# Editing a minibinder against a Bacillus cereus group DUF4158 protein

Target, a DUF4158 domain-containing protein: MTSIERTAYPRFKQNLTRKELNEIYTVTYEENQFAHRVARGTIPVFSLLVMLKSFQRLGYFPRPKDIPSVVIHHIRSSLRISNETEPNFRTKSIYRHQKVIREHLQVLPFGKDALHVATNAIYKASQVMDNPADLINVSIEELIKERYELPAFS

Starting design, a minibinder of 67 residues: FSEFIKIADEWAEEAVISPNFTDEERARFIGKVATFILVAPSASTNKDDRAEAEKLEKEIKEDAKKL

The two are predicted to dock like this:
């Protein structure tokens, strides 16, 4: 088990209860309106909302295969769309949708500025810590505090 | 990069007790390892992360010669 696996990096919870699904993953009226302003069509709106709800929980956009099927199903039901409708994350629009989601949530992208924030936090903490997992946790906390997107975790 | 993450983790453990590092050298080495582990998983989809990961891999390998 590597150090990243031992961190408190945000992940989807295993064994989500119905109460947790309702509280965390139910699409609000405002979120639905936002999605319809950005995307056109049932599948693009659905896909955007799956990304939005995932990003709100994780602070990064997960790989599609890492999104629990129960989360996707709950969002589908919340939108009252056909059980046969699947999200599509393989469009050129995906990067534009991610950018608009970050802007909507007032989150800065993970880039050179975020990397400097994380690196500085790690370096300062390394004066008193010698475990990479602990250092990574410090950097995650600092990135969230400074309102940065986290590096994608897979 | 996934193979190197495991190696770098092991080198960080060795660096903790190495008599060949000053306290400053140890802190920099372990910090580089932590930074590499943080950014390497996204290096396949982000060019800035890939560039940083490649730089850190070279630096970690060079610094590890002191272990």
């Amino acid at each position: 088990m590597t150090s990243i696996e031992r961190t408190a990096y945000p992940r989807f919870k295993q064994n989500l209860t119905r109460k947790e699904l309702n509280e965390i993953y139910t699409v609000t009226y405002e979120e639905n309106q936002f999605a319809h302003r950005v995307a056109r069509g049932t599948i693009p709106v659905f896909s955007l909302l799956v990304m939005l709800k995932s990003f709100q929980r994780l602070g990064y956009f997960p790989r599609p295969k890492d999104i629990p099927s129960v989360v996707i199903h709950h969002i589908r039901s919340s939108l009252r769309i056909s059980n046969e409708t699947e999200p599509n994350f393989r469009t050129k629009s995906i990067y534009r949708h991610q950018k608009v989601i970050r802007e909507h949530l007032q989150v800065l992208p993970f880039g050179k500025d975020a990397l400097h924030v994380a690196t500085n936090a790690i370096y300062k903490a390394s004066q008193v810590m010698d475990n990479p997992a602990d250092l990574i946790n410090v950097s995650i906390e600092e990135l969230i505090k400074e309102r940065y997107e986290l590096p994608a975790f897979s | 990069f996934s193979e190197f993450i495991k190696i770098a983790d092991e080198w960080a453990e060795e660096a903790v007790i190495s008599p060949n590092f000053t306290d400053e050298e140890r802190a920099r080495f372990i910090g580089k390892v932590a930074t590499f582990i943080l950014v390497a998983p996204s290096a396949s989809t982000n060019k800035d992360d890939r560039a940083e990961a490649e730089k850190l891999e070279k630096e970690i390998k060079e610094d590890a010669k002191k272990l």

Every structure and binding outcome described here was predicted by computation, and none was measured.

The site was largely helical and hydrophobic. On binder helix 2, Ala34 lay against target Ile122, Pro132 and Leu135, Ile37 against target Ile4 and Ile136, and Leu38 against target Pro151. Nearer the start of that helix, Glu24 and the backbone of Ala27 formed hydrogen bonds to target Tyr123 and Ser126, respectively. Binder helix 1 reached the target's N-terminus, where Asp9 hydrogen-bonded to target Ser3, and helix 3 bordered target Phe110 and Leu115.

## Step 1: L38F

Binder Leu38, which rested against target Pro151, became phenylalanine. The L38F variant's predicted binding paralleled that of the starting design.

The ring kept Pro151 and also reached target Tyr9, Phe110, Ala118, Ile136 and Leu143, while binder Lys32 met target Tyr123. This hydrophobic pocket apparently had room for a ring, but the added contacts brought no evident benefit. The starting sequence remained the working design.

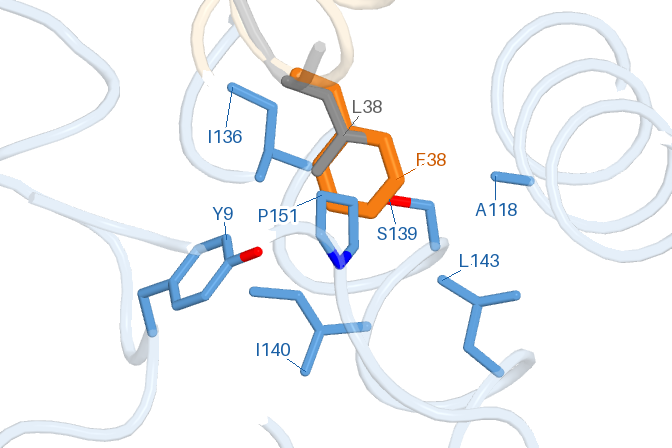
L38F, with the old side chain in gray, the new one in orange and target residues, including Tyr9, Ile136 and Pro151, in blue. Throughout, dashed lines are the polar contacts of just the one model drawn; the discussion ignores those that don't recur across predictions.

## Step 2: V39I

Binder Val39, on helix 2, only grazed target Leu115 and was changed to isoleucine. Predicted affinity after V39I stood far above that of the working design.

Ile39 settled against both Phe110 and Leu115 of the target. The extra carbon probably closed a gap beside these nonpolar side chains while preserving valine's branched shape. The edit was carried forward.

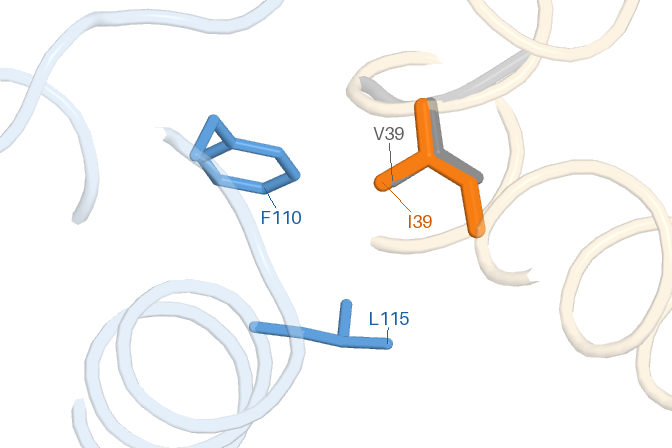
V39I beside target Phe110 and Leu115.

## Step 3: K6S

Binder Lys6, on helix 1, lay against target Thr2. Introducing K6S gave no shift in modelled binding.

The shorter serine hardly reached Thr2, which suggested that this peripheral contact contributed little. The working design kept Lys6.

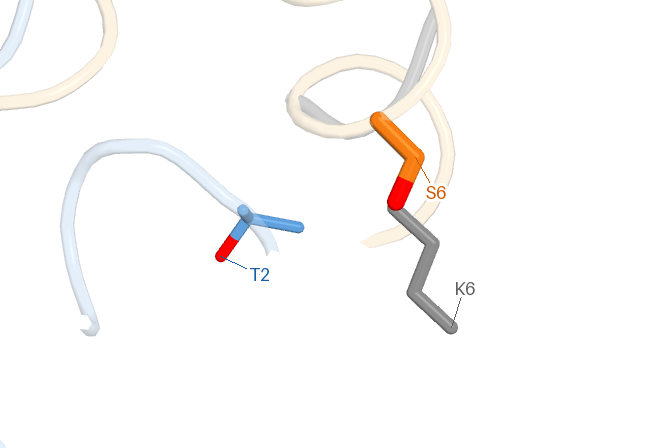
K6S beside target Thr2.

## Step 4: A34I and P41W

Two residues on binder helix 2 were enlarged: Ala34, which sat against target Ile122, Pro132 and Leu135, and Pro41, which brushed target Ala152. In the prediction, this variant greatly underperformed the working design.

No reliable bound arrangement emerged, so new contacts could not be read. Isoleucine may have crowded the close approach at position 34, or tryptophan may have been too bulky at 41. The effects could not be separated, and neither edit was kept.

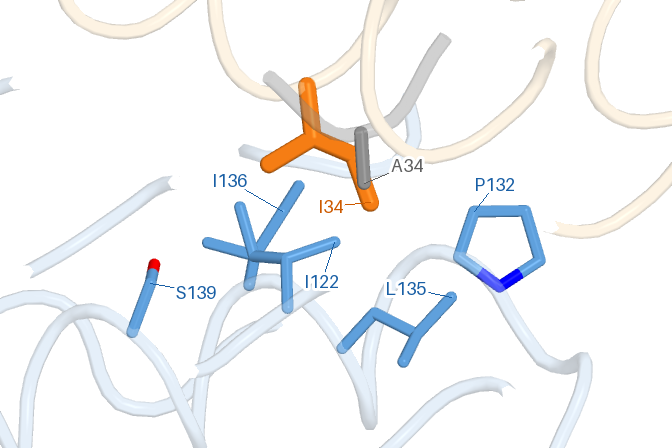
A34I among target Ile122, Pro132, Leu135, Ile136 and Ser139.

## Step 5: L38Y and P41G

Binder Leu38, against target Pro151, became tyrosine, and binder Pro41, near target Ala152, became glycine. Computed affinity after these edits stood far below that of the working design.

The binder could not be placed on the target with confidence. A hydroxyl in a hydrophobic pocket and a flexible glycine in helix 2 were both plausible causes. Both edits were dropped.

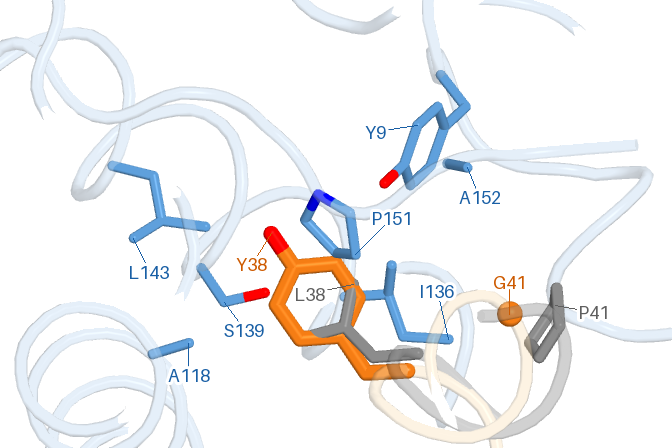
L38Y and P41G with target residues including Tyr9, Ile136, Pro151 and Ala152.

## Step 6: L38Y

Tyrosine again replaced binder Leu38 beside target Pro151, this time with binder Pro41 intact. Introducing L38Y produced a steep decline in predicted binding.

Once more there was no trustworthy complex, so tyrosine alone was enough to cause a large loss. Since phenylalanine had been tolerated, the hydroxyl was the likely problem: burying one costs its hydrogen bonds to water and takes extra room. Leu38 stayed.

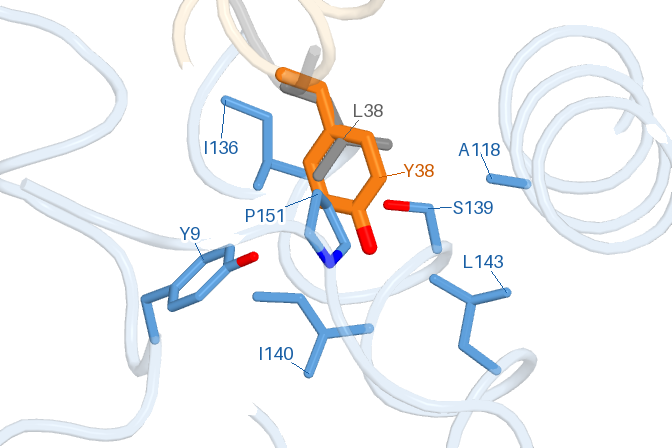
L38Y with target residues including Tyr9, Ala118, Ile136 and Leu143.

## Step 7: E52F

Binder Glu52, on helix 3, leaned on target Leu115 and was replaced by phenylalanine. The E52F variant's modelled binding matched that of the working design.

The ring touched target Leu115 and Thr119, while binder Asp49 lost contact with target Phe110. Extra hydrophobic surface seemed to offer little at this edge of the site, and the edit was not adopted.

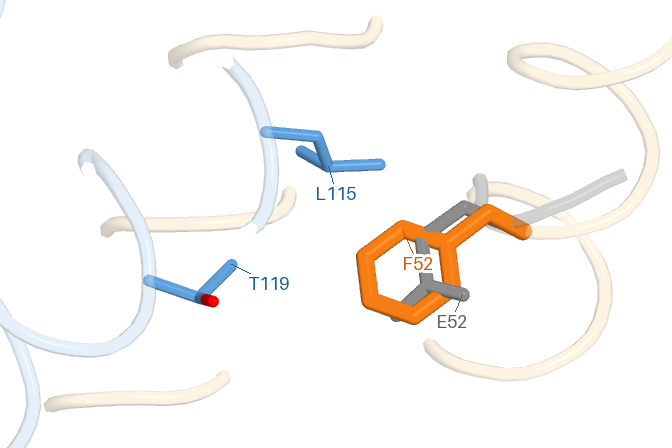
E52F beside target Leu115 and Thr119.

## Step 8: A27L

Binder Ala27, on helix 2, sat against target Ser126 and hydrogen-bonded to it through the backbone. Expected affinity after A27L stood far below that of the working design.

Leu27 contacted target Ser126 and Gln127, but the backbone hydrogen bond was gone. The bulkier side chain probably held the helix away from this polar patch, replacing a close polar interaction with poorly matched nonpolar contact. Ala27 was retained.

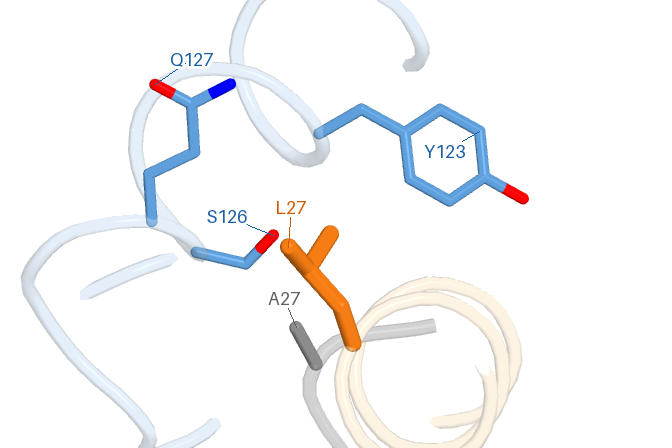
A27L beside target Tyr123, Ser126 and Gln127.

## Step 9: E52A

Binder Glu52, against target Leu115, was trimmed to alanine. Introducing E52A left predicted binding where it was.

Ala52 made only slight contact with Leu115. With a ring and a methyl group both tolerated, neither charge nor size appeared to matter much here. The working design kept Glu52.

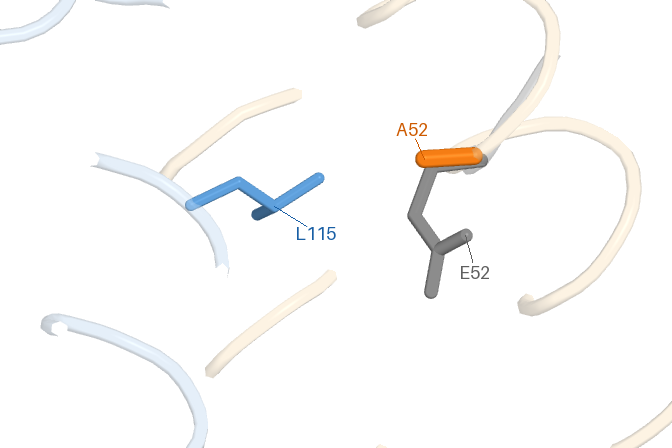
E52A beside target Leu115.

## Step 10: T35V and L38F

On binder helix 2, Thr35, lightly touching target Thr119 and Ile122, became valine, and Leu38, against target Pro151, became phenylalanine. The variant's computed binding outperformed that of the working design.

Val35 pressed against Thr119 and Ile122, and Phe38 nestled among target Tyr9, Ala118, Ile136, Ile140, Leu143 and Pro151. Binder Asn46, in a loop, gained a hydrogen bond to the backbone of target Phe110. Exchanging threonine's hydroxyl for a methyl may have helped seat the helix and its ring. However, L38F alone had been neutral before Ile39 was present, and T35V was not tried alone, so the credit belonged to the pair. Both were carried forward.

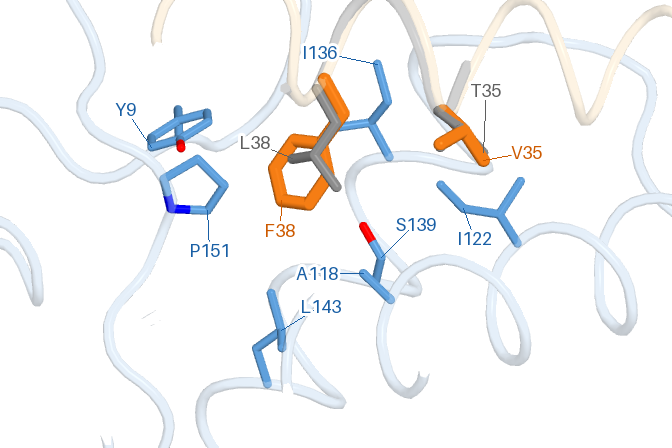
T35V and L38F with target residues including Tyr9, Ile122, Ile136 and Pro151.

## Step 11: E13Q and K32A

Binder Glu13, on helix 1, grazed target Arg6, and binder Lys32, on helix 2, lay along target Tyr123. Predicted affinity after E13Q and K32A stood level with that of the working design.

Gln13 had no persistent target contact, and Ala32 scarcely reached Tyr123. Neither charge seemed important, although opposing effects could have cancelled. The edits were set aside.

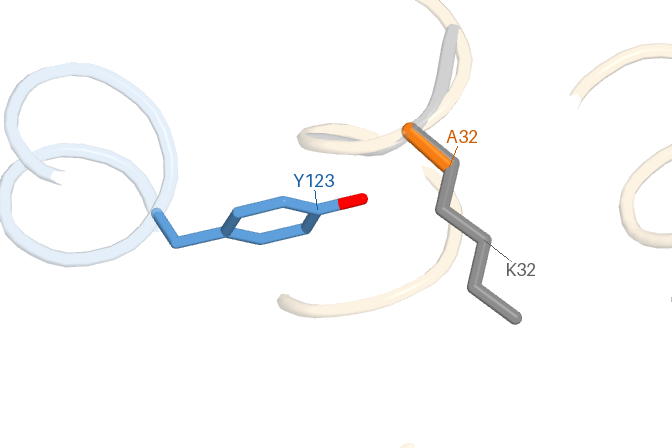
K32A beside target Tyr123.

## Step 12: G31A

Binder Gly31, on helix 2, made faint contact with target Ile122, Tyr123, Ser126 and Leu135. Introducing G31A brought no shift in computed binding.

The new methyl rested on Tyr123, but binder Ala27 lost its backbone hydrogen bond to target Ser126. Better packing may have offset that loss, which also suggested that the missing bond was not the whole explanation for A27L. Gly31 stayed.

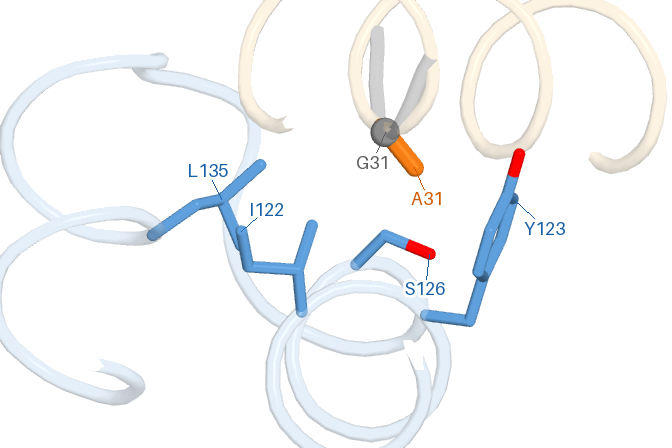
G31A among target Ile122, Tyr123, Ser126 and Leu135.

## Step 13: F38Y

Binder Phe38, enclosed by target Tyr9, Ala118, Ile136, Ile140, Leu143 and Pro151, became tyrosine. The F38Y variant's predicted binding fell far short of the working design's.

Tyr38 kept those neighbors and added target Ser139, with no hydrogen bond seen for its hydroxyl. Target Phe110 lost both its contact with binder Ile39 and its hydrogen bond with binder Asn46. As in step 6, the hydroxyl was probably costly to bury, and it may also have shifted the helix. Phe38 was retained.

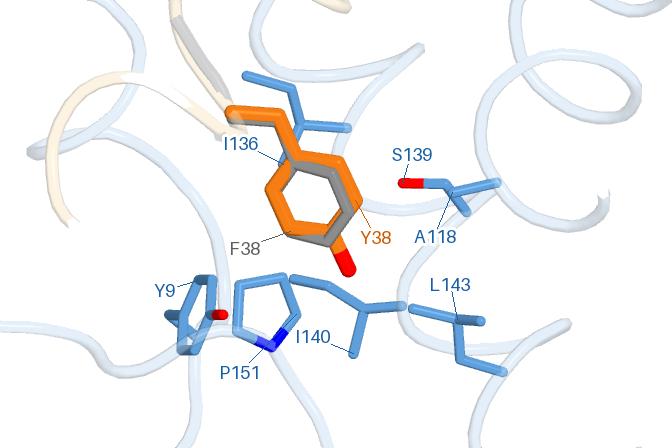
F38Y with target residues including Tyr9, Ile136, Ser139 and Leu143.

## Step 14: I37N

Binder Ile37, on helix 2, lay against target Ile4 and Ile136. Modelled affinity after I37N stood even with that of the working design.

Asn37 exchanged those contacts for a hydrogen bond to target Ser3. Binder Val33 met target Pro132, while binder Asn46 lost its bond to target Phe110. Position 37 probably lay near enough to the rim for a polar group to find a partner. The edit was not kept.

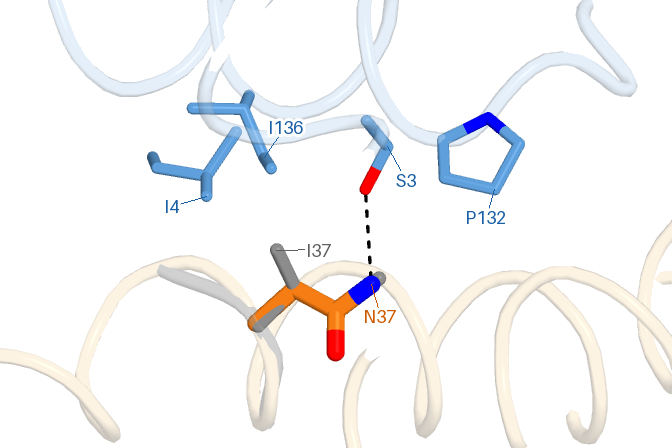
I37N among target Ser3, Ile4, Pro132 and Ile136.

## Step 15: A34V and F38L

Binder Ala34, against target Ile122, Pro132 and Leu135, became valine, and binder Phe38, in the pocket by target Tyr9, reverted to leucine. Introducing both caused a large decline in expected binding.

Val34 additionally touched target Ile136, but Leu38 reached only target Tyr9 and Pro151. Binder Ile30 lost target Pro132, and binder Ile37 lost target Ile136. Valine may have propped the helix away while leucine left the pocket underfilled, though their shares were unresolved. Neither edit was adopted.

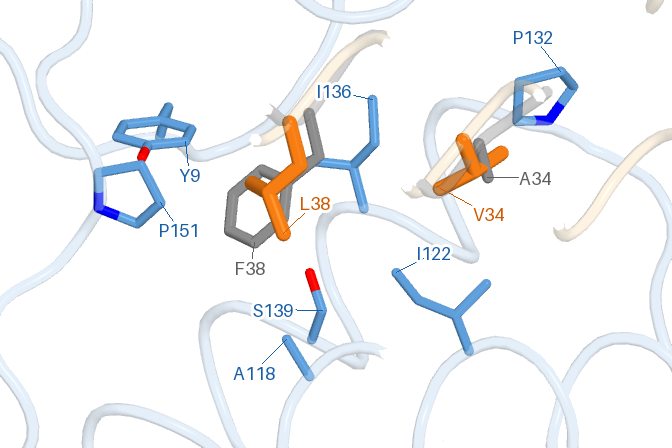
A34V and F38L with target residues including Tyr9, Ile122, Pro132 and Ile136.

## Step 16: D49A

Binder Asp49, on helix 3, sat against target Phe110 and was changed to alanine. The D49A variant outperformed the working design in predicted binding.

Ala49 itself had no lasting target contact. Elsewhere, binder Phe38 reached target Ser139, binder Ser42 met target Pro151, and binder Asp48 met target Gly111. A carboxylate is generally a poor partner for an aromatic face, so removing it may have let the surrounding residues settle closer. The edit was carried forward.

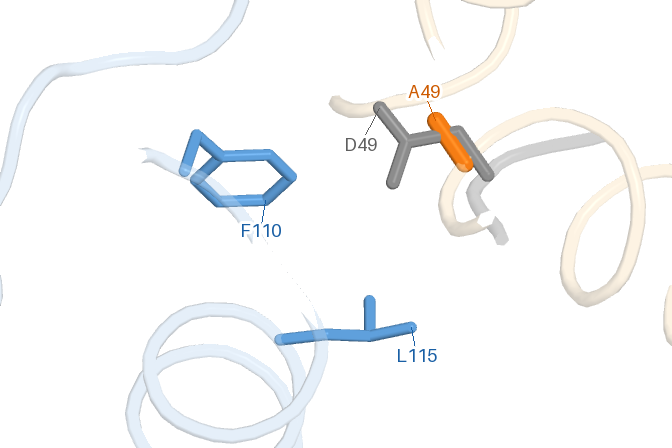
D49A near target Phe110 and Leu115.

## Step 17: V16A

Binder Val16, on helix 1, rested against target Asp130. Computed affinity after V16A stood level with that of the working design.

Ala16 only brushed Asp130. A nonpolar contact with a charged loop residue had probably been worth little. The working design kept Val16.

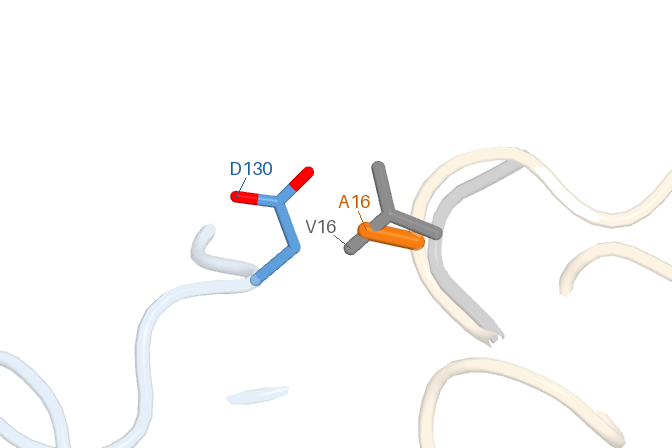
V16A beside target Asp130.

## Step 18: I37V and E52S

Binder Ile37, against target Ile4 and Ile136, and binder Glu52, against target Leu115, were both shortened. Introducing I37V and E52S gave no change in modelled binding.

Val37 and Ser52 held the same partners, and binder Ile5 gained contact with target Thr2. This agreed with the tolerance already seen at both positions. Neither edit was kept.

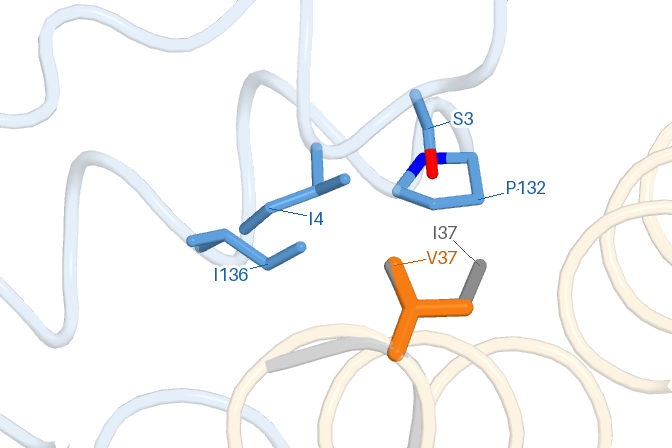
I37V among target Ser3, Ile4, Pro132 and Ile136.

## Step 19: K32S

Binder Lys32, lying along target Tyr123, became serine. The K32S variant's predicted binding paralleled that of the working design.

Ser32 hydrogen-bonded to Tyr123, and binder Ala27 gained contact with target Gln127. The new bond, likely in competition with water, may simply have replaced the lost packing. Lys32 stayed.

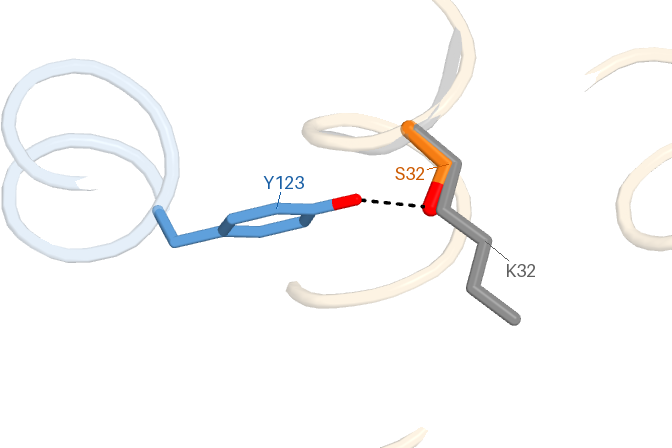
K32S beside target Tyr123.

## The final design

The best design carried T35V, L38F, V39I and D49A. It was predicted to bind far better than the starting design, and its interface was modelled with confidence.

Final sequence: FSEFIKIADEWAEEAVISPNFTDEERARFIGKVAVFIFIAPSASTNKDARAEAEKLEKEIKEDAKKL

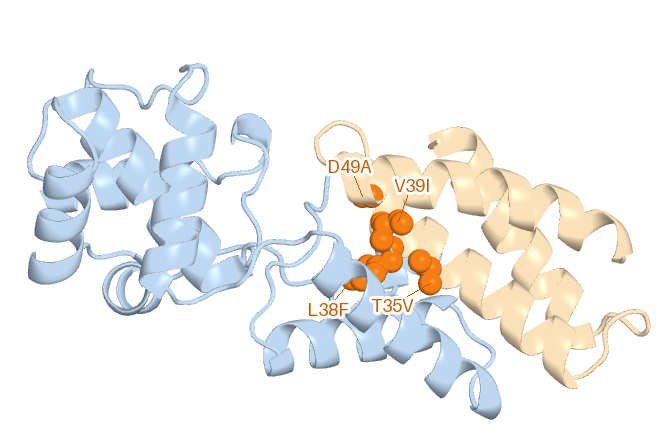
The final complex, with the target in pale blue, the binder in pale orange and the side chains that differ from the start as orange spheres.

## What this target wants from a binder

The predictions favored a closely fitted, nonpolar face on binder helix 2. Isoleucine at 39, covering target Phe110 and Leu115, gave the clearest single gain. Valine at 35, against target Thr119 and Ile122, helped in combination with phenylalanine at 38, in the pocket around target Tyr9, Ile136 and Leu143. On helix 3, alanine was preferred to aspartate at 49, near target Phe110.

Small side chains were favored where the helix came close to the target: alanine at 27, by target Ser126, and probably at 34, although larger residues there were tried only alongside other edits. Binder positions 6, 13, 16, 32, 37 and 52 tolerated the changes tried, as did 31 with alanine. The hydrogen bonds from binder Asp9 to target Ser3 were present at the start and the end, but their value was untested.

The predictions argued most clearly against tyrosine at 38 and leucine at 27. Both could touch more of the target than the residues they replaced and still sharply lower predicted binding, so matching the local shape and polarity appeared to matter more than adding contacts.